# Fitting a minibinder to a peptidase C39 domain

A tryptophan sits at the end of a largely hydrophobic loop on our target, a peptidase C39 domain-containing protein from Comamonadaceae. That loop and the strands around it face a helical minibinder of 84 residues.

Target sequence: MLHSYHCHPRISAGMHGPMLGNQRLHVRQGEVDATCGYHCVLMALMVLGQVRRNALIWDTRDVRLQALRKVAQRYYFDGCEVQELQQQLAPYAEQVHCKELRSRVAERTLDALADGKLCLVCFSTERYMHWVLAVGLRFEAEEPADLLVLDPAMAPIPLVPWNAMLTGWASKQPRRVVAMLSERVNIDAVLVLSPVMQAQEGE

Starting binder: SLLKGNYPPGQVAWAEKLIEKMMVKANKDLDDWAEEQGGTEPTREGAEIAKDYLLSQLVKAGYRFLEDPDFTRADLIARAEEIV

This is the structural model for those sequences.
């Protein structure tokens, strides 16, 4: 099967996986926390130019990032739902538009990614709920089929601008595919993220 | 054949040789990475997906070389080194 790939134009790859120029993009959650949503929000804000990786390492004077982290820390063990991720993004509302998809979710996710936007995707199994950041598409026979994602629970893959996939997306039979497993999932929510634009010109 | 179509055979042969050379290095690096991750079937699946991605990017660059008269052999070499 011949595949083609489309990834967000700002994301490149190196030996440490996904990159924004010389900055490593991928941020990984800890083994004993439920912070996947927070890490996905951070990666999205990095891609959208609102947060630098250096701010993740040391105490920052960025009041928007501080406000985001105060929301995130309340849910360190319990995890975040849509409302809590929207609250984390609220300090960035003048720069980042966030919209939850409530209908035609599979198709509108593909359209958003094809248009160069980002998607926060929540999925579940009988055992857990998880957030990933969708950054691109894999095509089958020139039709969008699968999501390329940054999964904060998994290691980056060298030379690849993503580290996991949601396969079977277009056929509405999504499966999470990572280095160590392939499993059926249910999609619980999708948030579309894009820059707030005034009079947008084509580029 | 990696590059299909009505293109000059010498240019196709040269581009395919470059792509194959780049994939030899990439395949080794990804296999080594997979072994460092424990060498299980899911780890190997991740490496195989990455190899498919990299090959697709090199093939796309190869078609640009064959189709764009301003995209030279030097440009393809530079792009391939950027990918891998």
């Amino acid at each position: 099967m011949l595949h083609s790939y489309h990834c967000h134009p700002r994301i490149s790859a190196g030996m440490h996986g996904p990159m924004l120029g010389n900055q490593r993009l991928h941020v990984r959650q800890g083994e004993v926390d439920a912070t996947c949503g927070y890490h996905c929000v951070l990666m999205a804000l990095m891609v959208l130019g609102q947060v630098r990786r250096n701010a993740l390492i040391w105490d920052t004077r960025d009041v928007r990032l501080q406000a985001l982290r105060k929301v995130a820390q309340r849910y360190y063990f319990d995890g975040c739902e849509v409302q809590e991720l929207q609250q984390q993004l609220a300090p960035y509302a003048e720069q980042v538009h966030c919209k939850e998809l409530r209908s035609r979710v599979a198709e509108r996710t593909l359209d958003a990614l094809a248009d160069g936007k980002l998607c926060l995707v929540c999925f579940s199994t009988e055992r857990y709920m998880h957030w990933v950041l969708a950054v691109g598409l894999r095509f089958e026979a020139e039709e969008p089929a699968d999501l390329l994602v940054l999964d904060p629970a998994m290691a980056p893959i060298p030379l690849v601008p993503w580290n996991a996939m949601l396969t079977g997306w277009a056929s509405k039979q999504p499966r999470r595919v990572v280095a160590m497993l392939s499993e059926r999932v249910n999609i619980d929510a999708v948030l579309v993220l894009s820059p707030v634009m005034q009079a947008q010109e084509g580029e | 054949s990696l590059l299909k179509g009505n293109y000059p055979p010498g240019q196709v042969a040269w581009a395919e040789k470059l792509i194959e050379k780049m994939m030899v290095k990439a395949n080794k690096d990804l296999d080594d990475w997979a072994e460092e991750q424990g060498g299980t079937e899911p780890t190997r699946e991740g490496a195989e997906i990455a190899k498919d991605y990299l090959l697709s990017q090199l093939v796309k660059a190869g078609y640009r070389f064959l189709e764009d008269p301003d995209f030279t052999r030097a440009d393809l070499i530079a792009r391939a080194e950027e990918i891998v």

Every structure and every change in binding described here comes from computation, with nothing measured at the bench.

At the start, helix 1 of the binder lays W33 against the target's I157 and P158. Helix 2 supplies the rest: P42 meets the target's M180, I49 its W162 and M165, L54 its L159, and Y53 its Y5, V160, P161 and W162. Binder D52 hydrogen-bonds to the target's H3 and Y5, and binder S56 rests on that same tyrosine. We compare each design with the parent, meaning the best design so far.

## The beginning of helix 2

Would you label P42W a gain, a loss or neutral for binding?

Prediction: Neutral. The binder's proline lies against target M180, whereas the tryptophan reaches the target's M154, A155, V178 and A179. The large ring finds new partners but gives up the old one, and the exchange may simply balance. The starting design remains the parent.

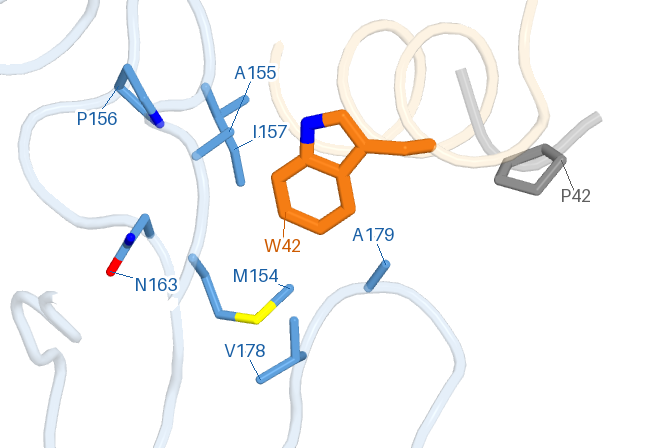
P42W near target M154, A155, V178 and A179, with the old binder laid onto the new pose, the old side chain in gray, the new one in orange and target residues in blue. Here and below, any dashes link polar atoms that lie close in one sampled model; a bond that most other predictions lack is treated as absent in the text.

Suppose the parent acquires T43S: which way would binding move?

Prediction: Probably nowhere. Threonine only grazes target A179, and serine, shorter by a methyl group, has no lasting contact with the target. So faint a touch appears to be worth little, and the parent keeps T43.

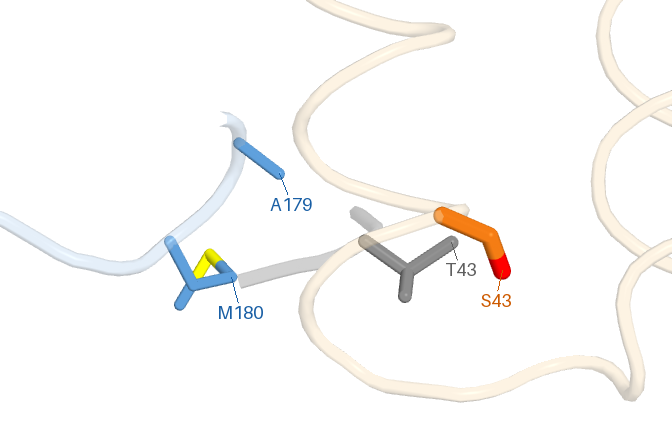
T43S beside target A179 and M180.

Can we order P42G with T43A without worrying about losing binding?

Prediction: Yes, binding should hold steady. Glycine gives up the proline's packing against target M180 and merely brushes target A179, while alanine loses the threonine's light touch there. Trimming both side chains has little apparent cost, which suggests that neither bears much of the load. Neither substitution is kept.

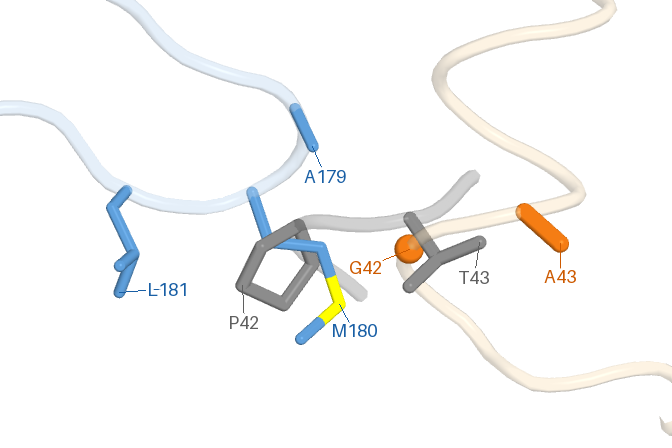
P42G and T43A with target A179, M180 and L181.

## The target's N-terminal strand and the margins of the site

Which better describes the design with D52K, S56Y and I83L: a stronger binder than the parent, or a weaker one?

Prediction: Neither; it should bind about equally well. Lysine at 52 forfeits the aspartate's hydrogen bonds to target H3 and Y5. Tyrosine at 56 extends the serine's packing from target Y5 to S4 and hydrogen-bonds to the Y5 backbone. In helix 3, residue 83 skims target L159 in either form.

Elsewhere, binder L30 picks up target L159 as binder L54 lets go of it, and binder I49 reaches target I157. The gains may offset the losses, though we cannot separate the substitutions. The parent stands.

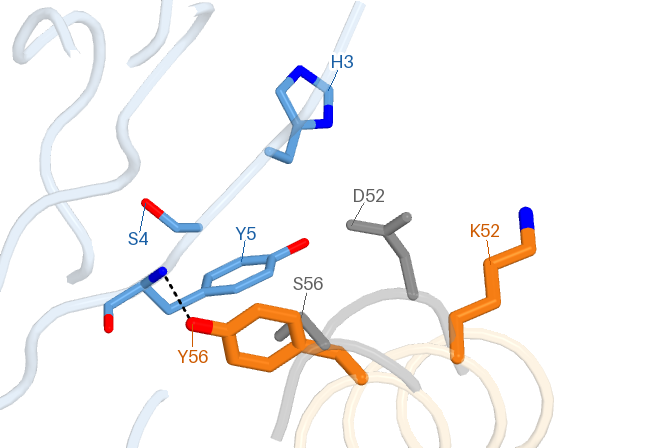
S56Y and D52K opposite target H3, S4 and Y5.

Is the combination of Q37E, K60M and A74D neutral as far as binding goes?

Prediction: Yes, neutral. Binder positions 37, in helix 1, and 74, in helix 3, have no stable contact with the target before or after becoming acidic. In helix 2, methionine at 60 just reaches target S4, where the lysine had no regular partner. These changes in charge probably lie too far out to matter, and none is carried forward.

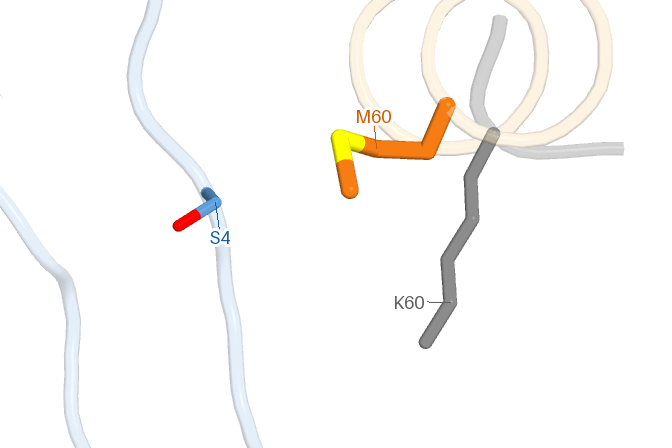
K60M near target S4.

What does Q37M do to binding?

Prediction: It leaves binding essentially unchanged. Neither glutamine nor methionine settles against the target from this position late in helix 1. A hydrophobic side chain generally helps when it has a surface to cover, and this one seems to find none. We keep Q37.

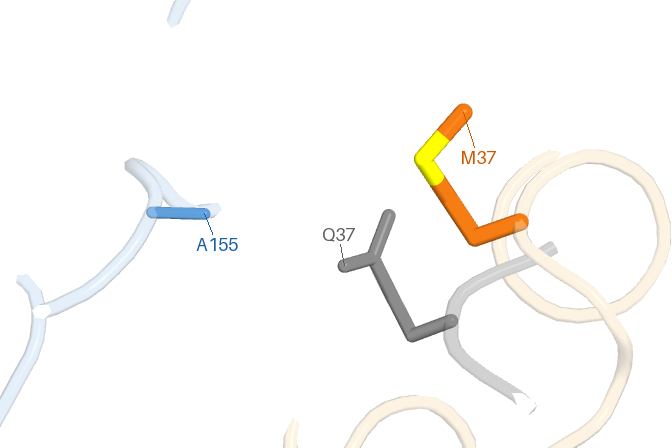
Q37M with target A155.

## The target's hydrophobic loop

How would you label T43A together with L54V: gain, loss or neutral?

Prediction: Gain. Alanine at 43 drops the glancing contact with target A179, and valine at 54 sits against target L159 just as leucine did. The contacts do not explain the improvement. The shorter valine may let helix 2 fit the loop more comfortably, and T43A brought no benefit alongside P42G, but neither substitution is tested alone. Both pass into the new parent.

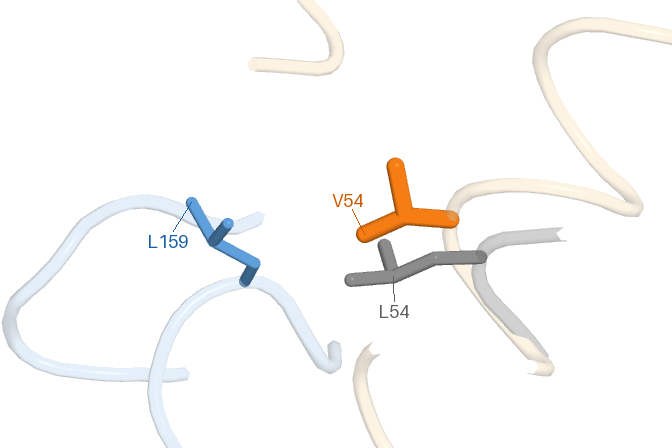
L54V beside target L159.

If this parent acquires A26Y, in which direction does binding move?

Prediction: Downward, most likely. The alanine in helix 1 lightly touches target L159, yet the much larger tyrosine holds no contact with the target. Meanwhile, binder L55, S56 and V59 come to rest on target L2. One reading is that the ring cannot fit beside the loop and nudges the binder into a less favorable position. A26 stays.

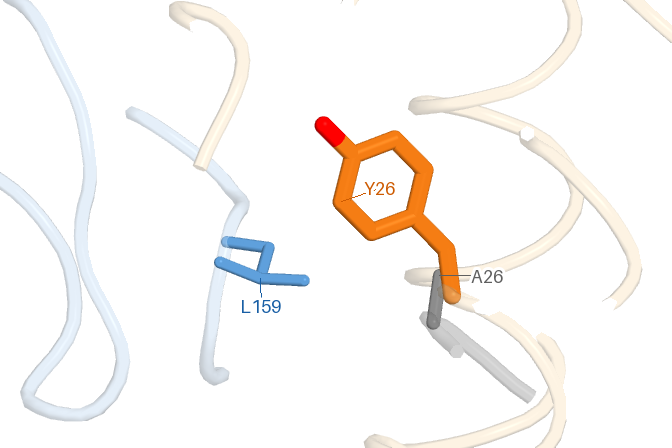
A26Y with target L159.

Could we order P42I, E45F and Y53V together with no fear for binding?

Prediction: No, binding likely drops a long way. Binder P42, which in this parent grazes target A179 and M180, becomes an isoleucine that grazes only A179. Phenylalanine at 45 packs against both, where glutamate scarcely reached M180. Valine at 53 retains the target's Y5, V160 and W162 but loses its P161.

Binder I49 also parts from target W162. New contacts fail to compensate: binder W33 with target M15, binder L55 with target L2, and a hydrogen bond from binder S56 to the target's H3 backbone. Removing a broad aromatic ring from the middle of the interface is a plausible cause, although Y53V is not isolated here. The parent is retained.

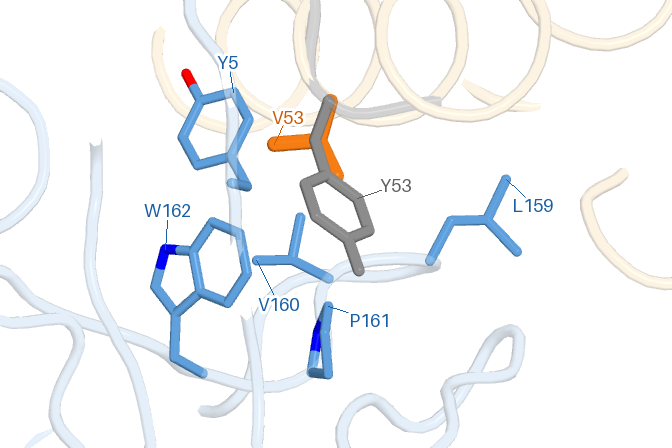
Y53V among target Y5, L159, V160, P161 and W162.

Is the design with D29I, G39D and A43S a stronger binder than the parent, or a weaker one?

Prediction: A stronger binder. Aspartate at 29, in helix 1, meets only target M15, while isoleucine also covers the target's P158 and L159. All are nonpolar, so a branched hydrocarbon should suit them better than a carboxylate, which is costly to take out of water. Position 39, in a binder loop, has no steady partner either way, and serine at 43 regains a faint touch on target A179. D29I offers the readiest explanation, but the result belongs to the group. All three enter the new parent.

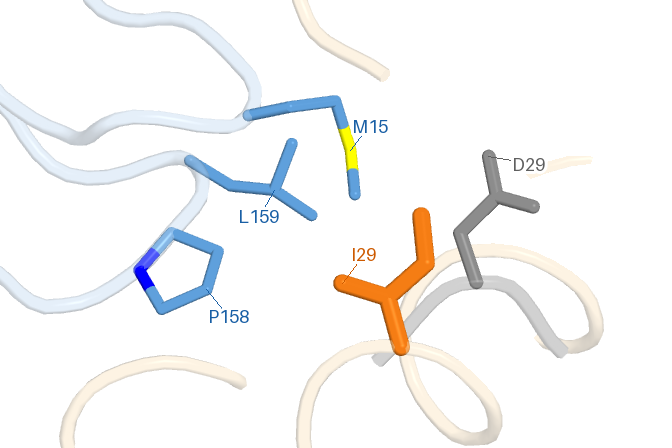
D29I with target M15, P158 and L159.

Are W33Y, P42T and V59Y, taken together, a neutral change?

Prediction: No, they are detrimental. Tyrosine at 33 lies on target I157 and P158, as tryptophan does. Threonine at 42 trades target M180 for A179, and tyrosine at 59 leans on target L2, where valine only brushed M1. No obvious gap accounts for the loss. The smaller ring at 33 may cover the loop less fully, but either of the other substitutions could contribute. We keep none of them.

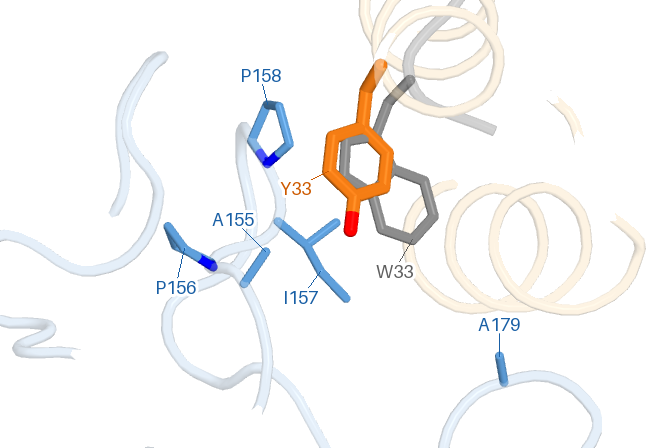
W33Y near target P156, I157, P158 and A179.

## Helix 2 and the surface around target A179

What happens to binding with S43A alone?

Prediction: It stays about the same. Serine and alanine both just reach target A179, so the hydroxyl seems dispensable in this parent. Because this reverses A43S, it also suggests that the earlier predicted gain comes from D29I, G39D or both. The parent keeps S43.

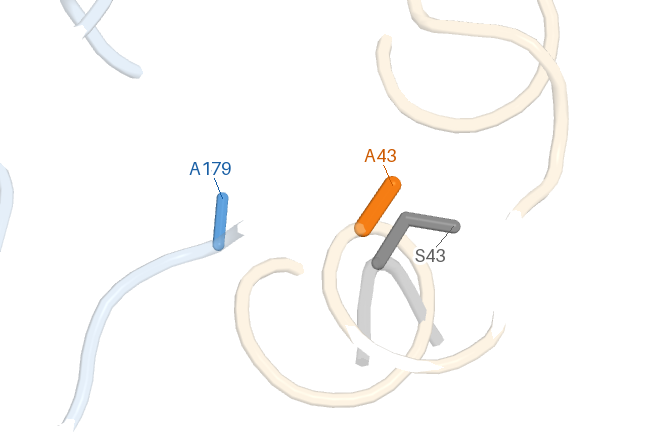
S43A beside target A179.

Gain, loss or neutral: which label fits P42A?

Prediction: Neutral. The proline's packing against target M180 gives way to light touches on the target's A179, M180 and L181. With both tryptophan and alanine tolerated as single substitutions, binder position 42 looks like a permissive edge of the interface. Proline remains.

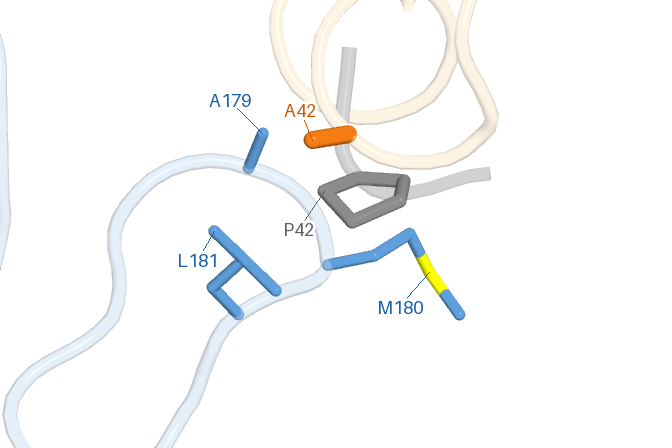
P42A with target A179, M180 and L181.

Imagine giving the parent A50Y: where would binding go?

Prediction: It probably stays flat. Alanine hardly reaches target I157 and V160. Tyrosine packs against both, adds the target's W162, N163 and A179, and hydrogen-bonds to the backbones of N163 and A179. These contacts alone would suggest a gain. Perhaps the cost of accommodating the ring and stripping water from its hydroxyl cancels the benefit. A50 is retained.

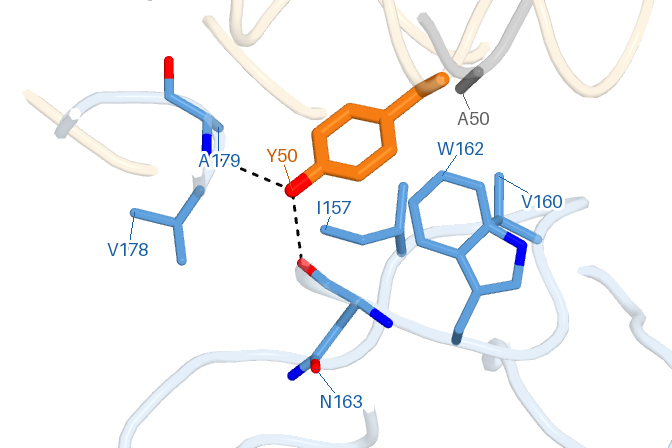
A50Y among target I157, V160, W162, N163 and A179.

Can we order G46L without worrying about losing binding?

Prediction: Yes, binding should improve. Glycine, with no side chain, only skims target A179, whereas leucine reaches a hydrophobic patch formed by the target's I157, V177 and V178. Nearby, binder Q37 and S43 now pack against target A179, and binder T40 hydrogen-bonds to its backbone. Leucine plausibly fills an empty space, and it may also steady helix 2, since it favors helices much more than glycine does. This substitution stands alone, so it earns the credit and is carried forward.

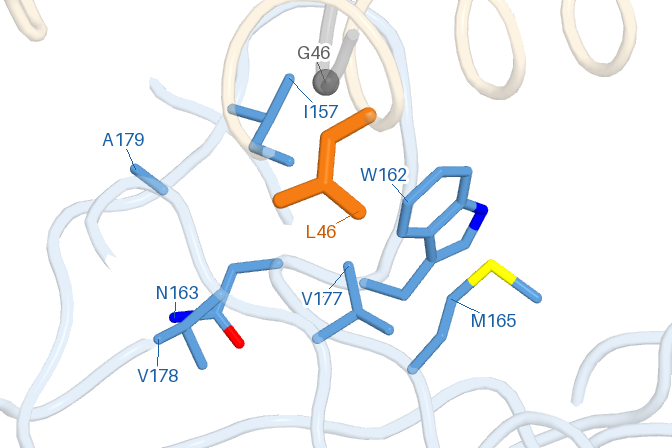
G46L with target I157, V177, V178 and A179.

## The interface as a whole

The G46L design is the best of the series. It differs from the start by D29I, G39D, T43S, G46L and L54V, ranks far above it in predicted binding, and has a confidently modelled interface.

Final binder: SLLKGNYPPGQVAWAEKLIEKMMVKANKILDDWAEEQGDTEPSRELAEIAKDYVLSQLVKAGYRFLEDPDFTRADLIARAEEIV

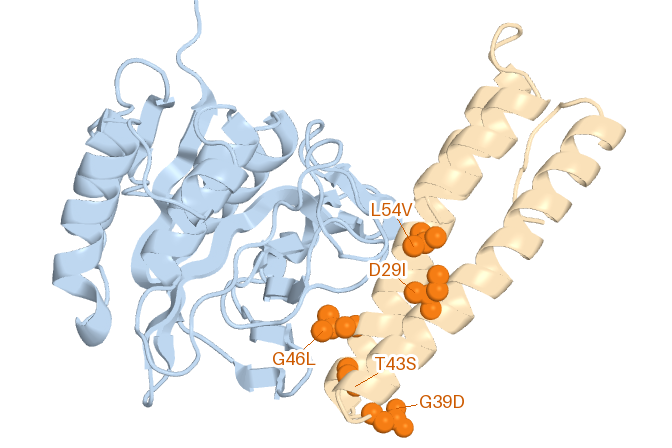
The whole final complex, with the target in pale blue, the binder in pale orange and the side chains that differ from the start as orange spheres.

What, then, does this target want from a binder? The predictions favor hydrophobic side chains fitted around its loop from I157 to W162. The clearest case is leucine at binder position 46, bridging target I157 and the strand bearing V177 and V178. Isoleucine at 29 and valine at 54, both against target L159, are favored too, though only as members of combinations.

The modelled interface also rests on large aromatics at binder positions 33 and 53. W33 covers target I157, P158 and A179 and hydrogen-bonds to the P156 backbone, while Y53 spans target Y5 and V160 through W162. Binder I49 and A50 add nonpolar packing on target W162. Polar support comes from binder D52, hydrogen-bonded to target Y5, and from binder T40 and S43, bonded to the target's A179 backbone.

The predictions argue against a bulky ring at binder position 26 and, less directly, against shrinking W33 or Y53. They show little reward for the substitutions tried singly at 37, 42, 43 and 50, and new packing on target L2 appears only in designs expected to bind more weakly. They favor keeping the aromatics and covering the nonpolar surface beside them with aliphatic side chains of a size that fits.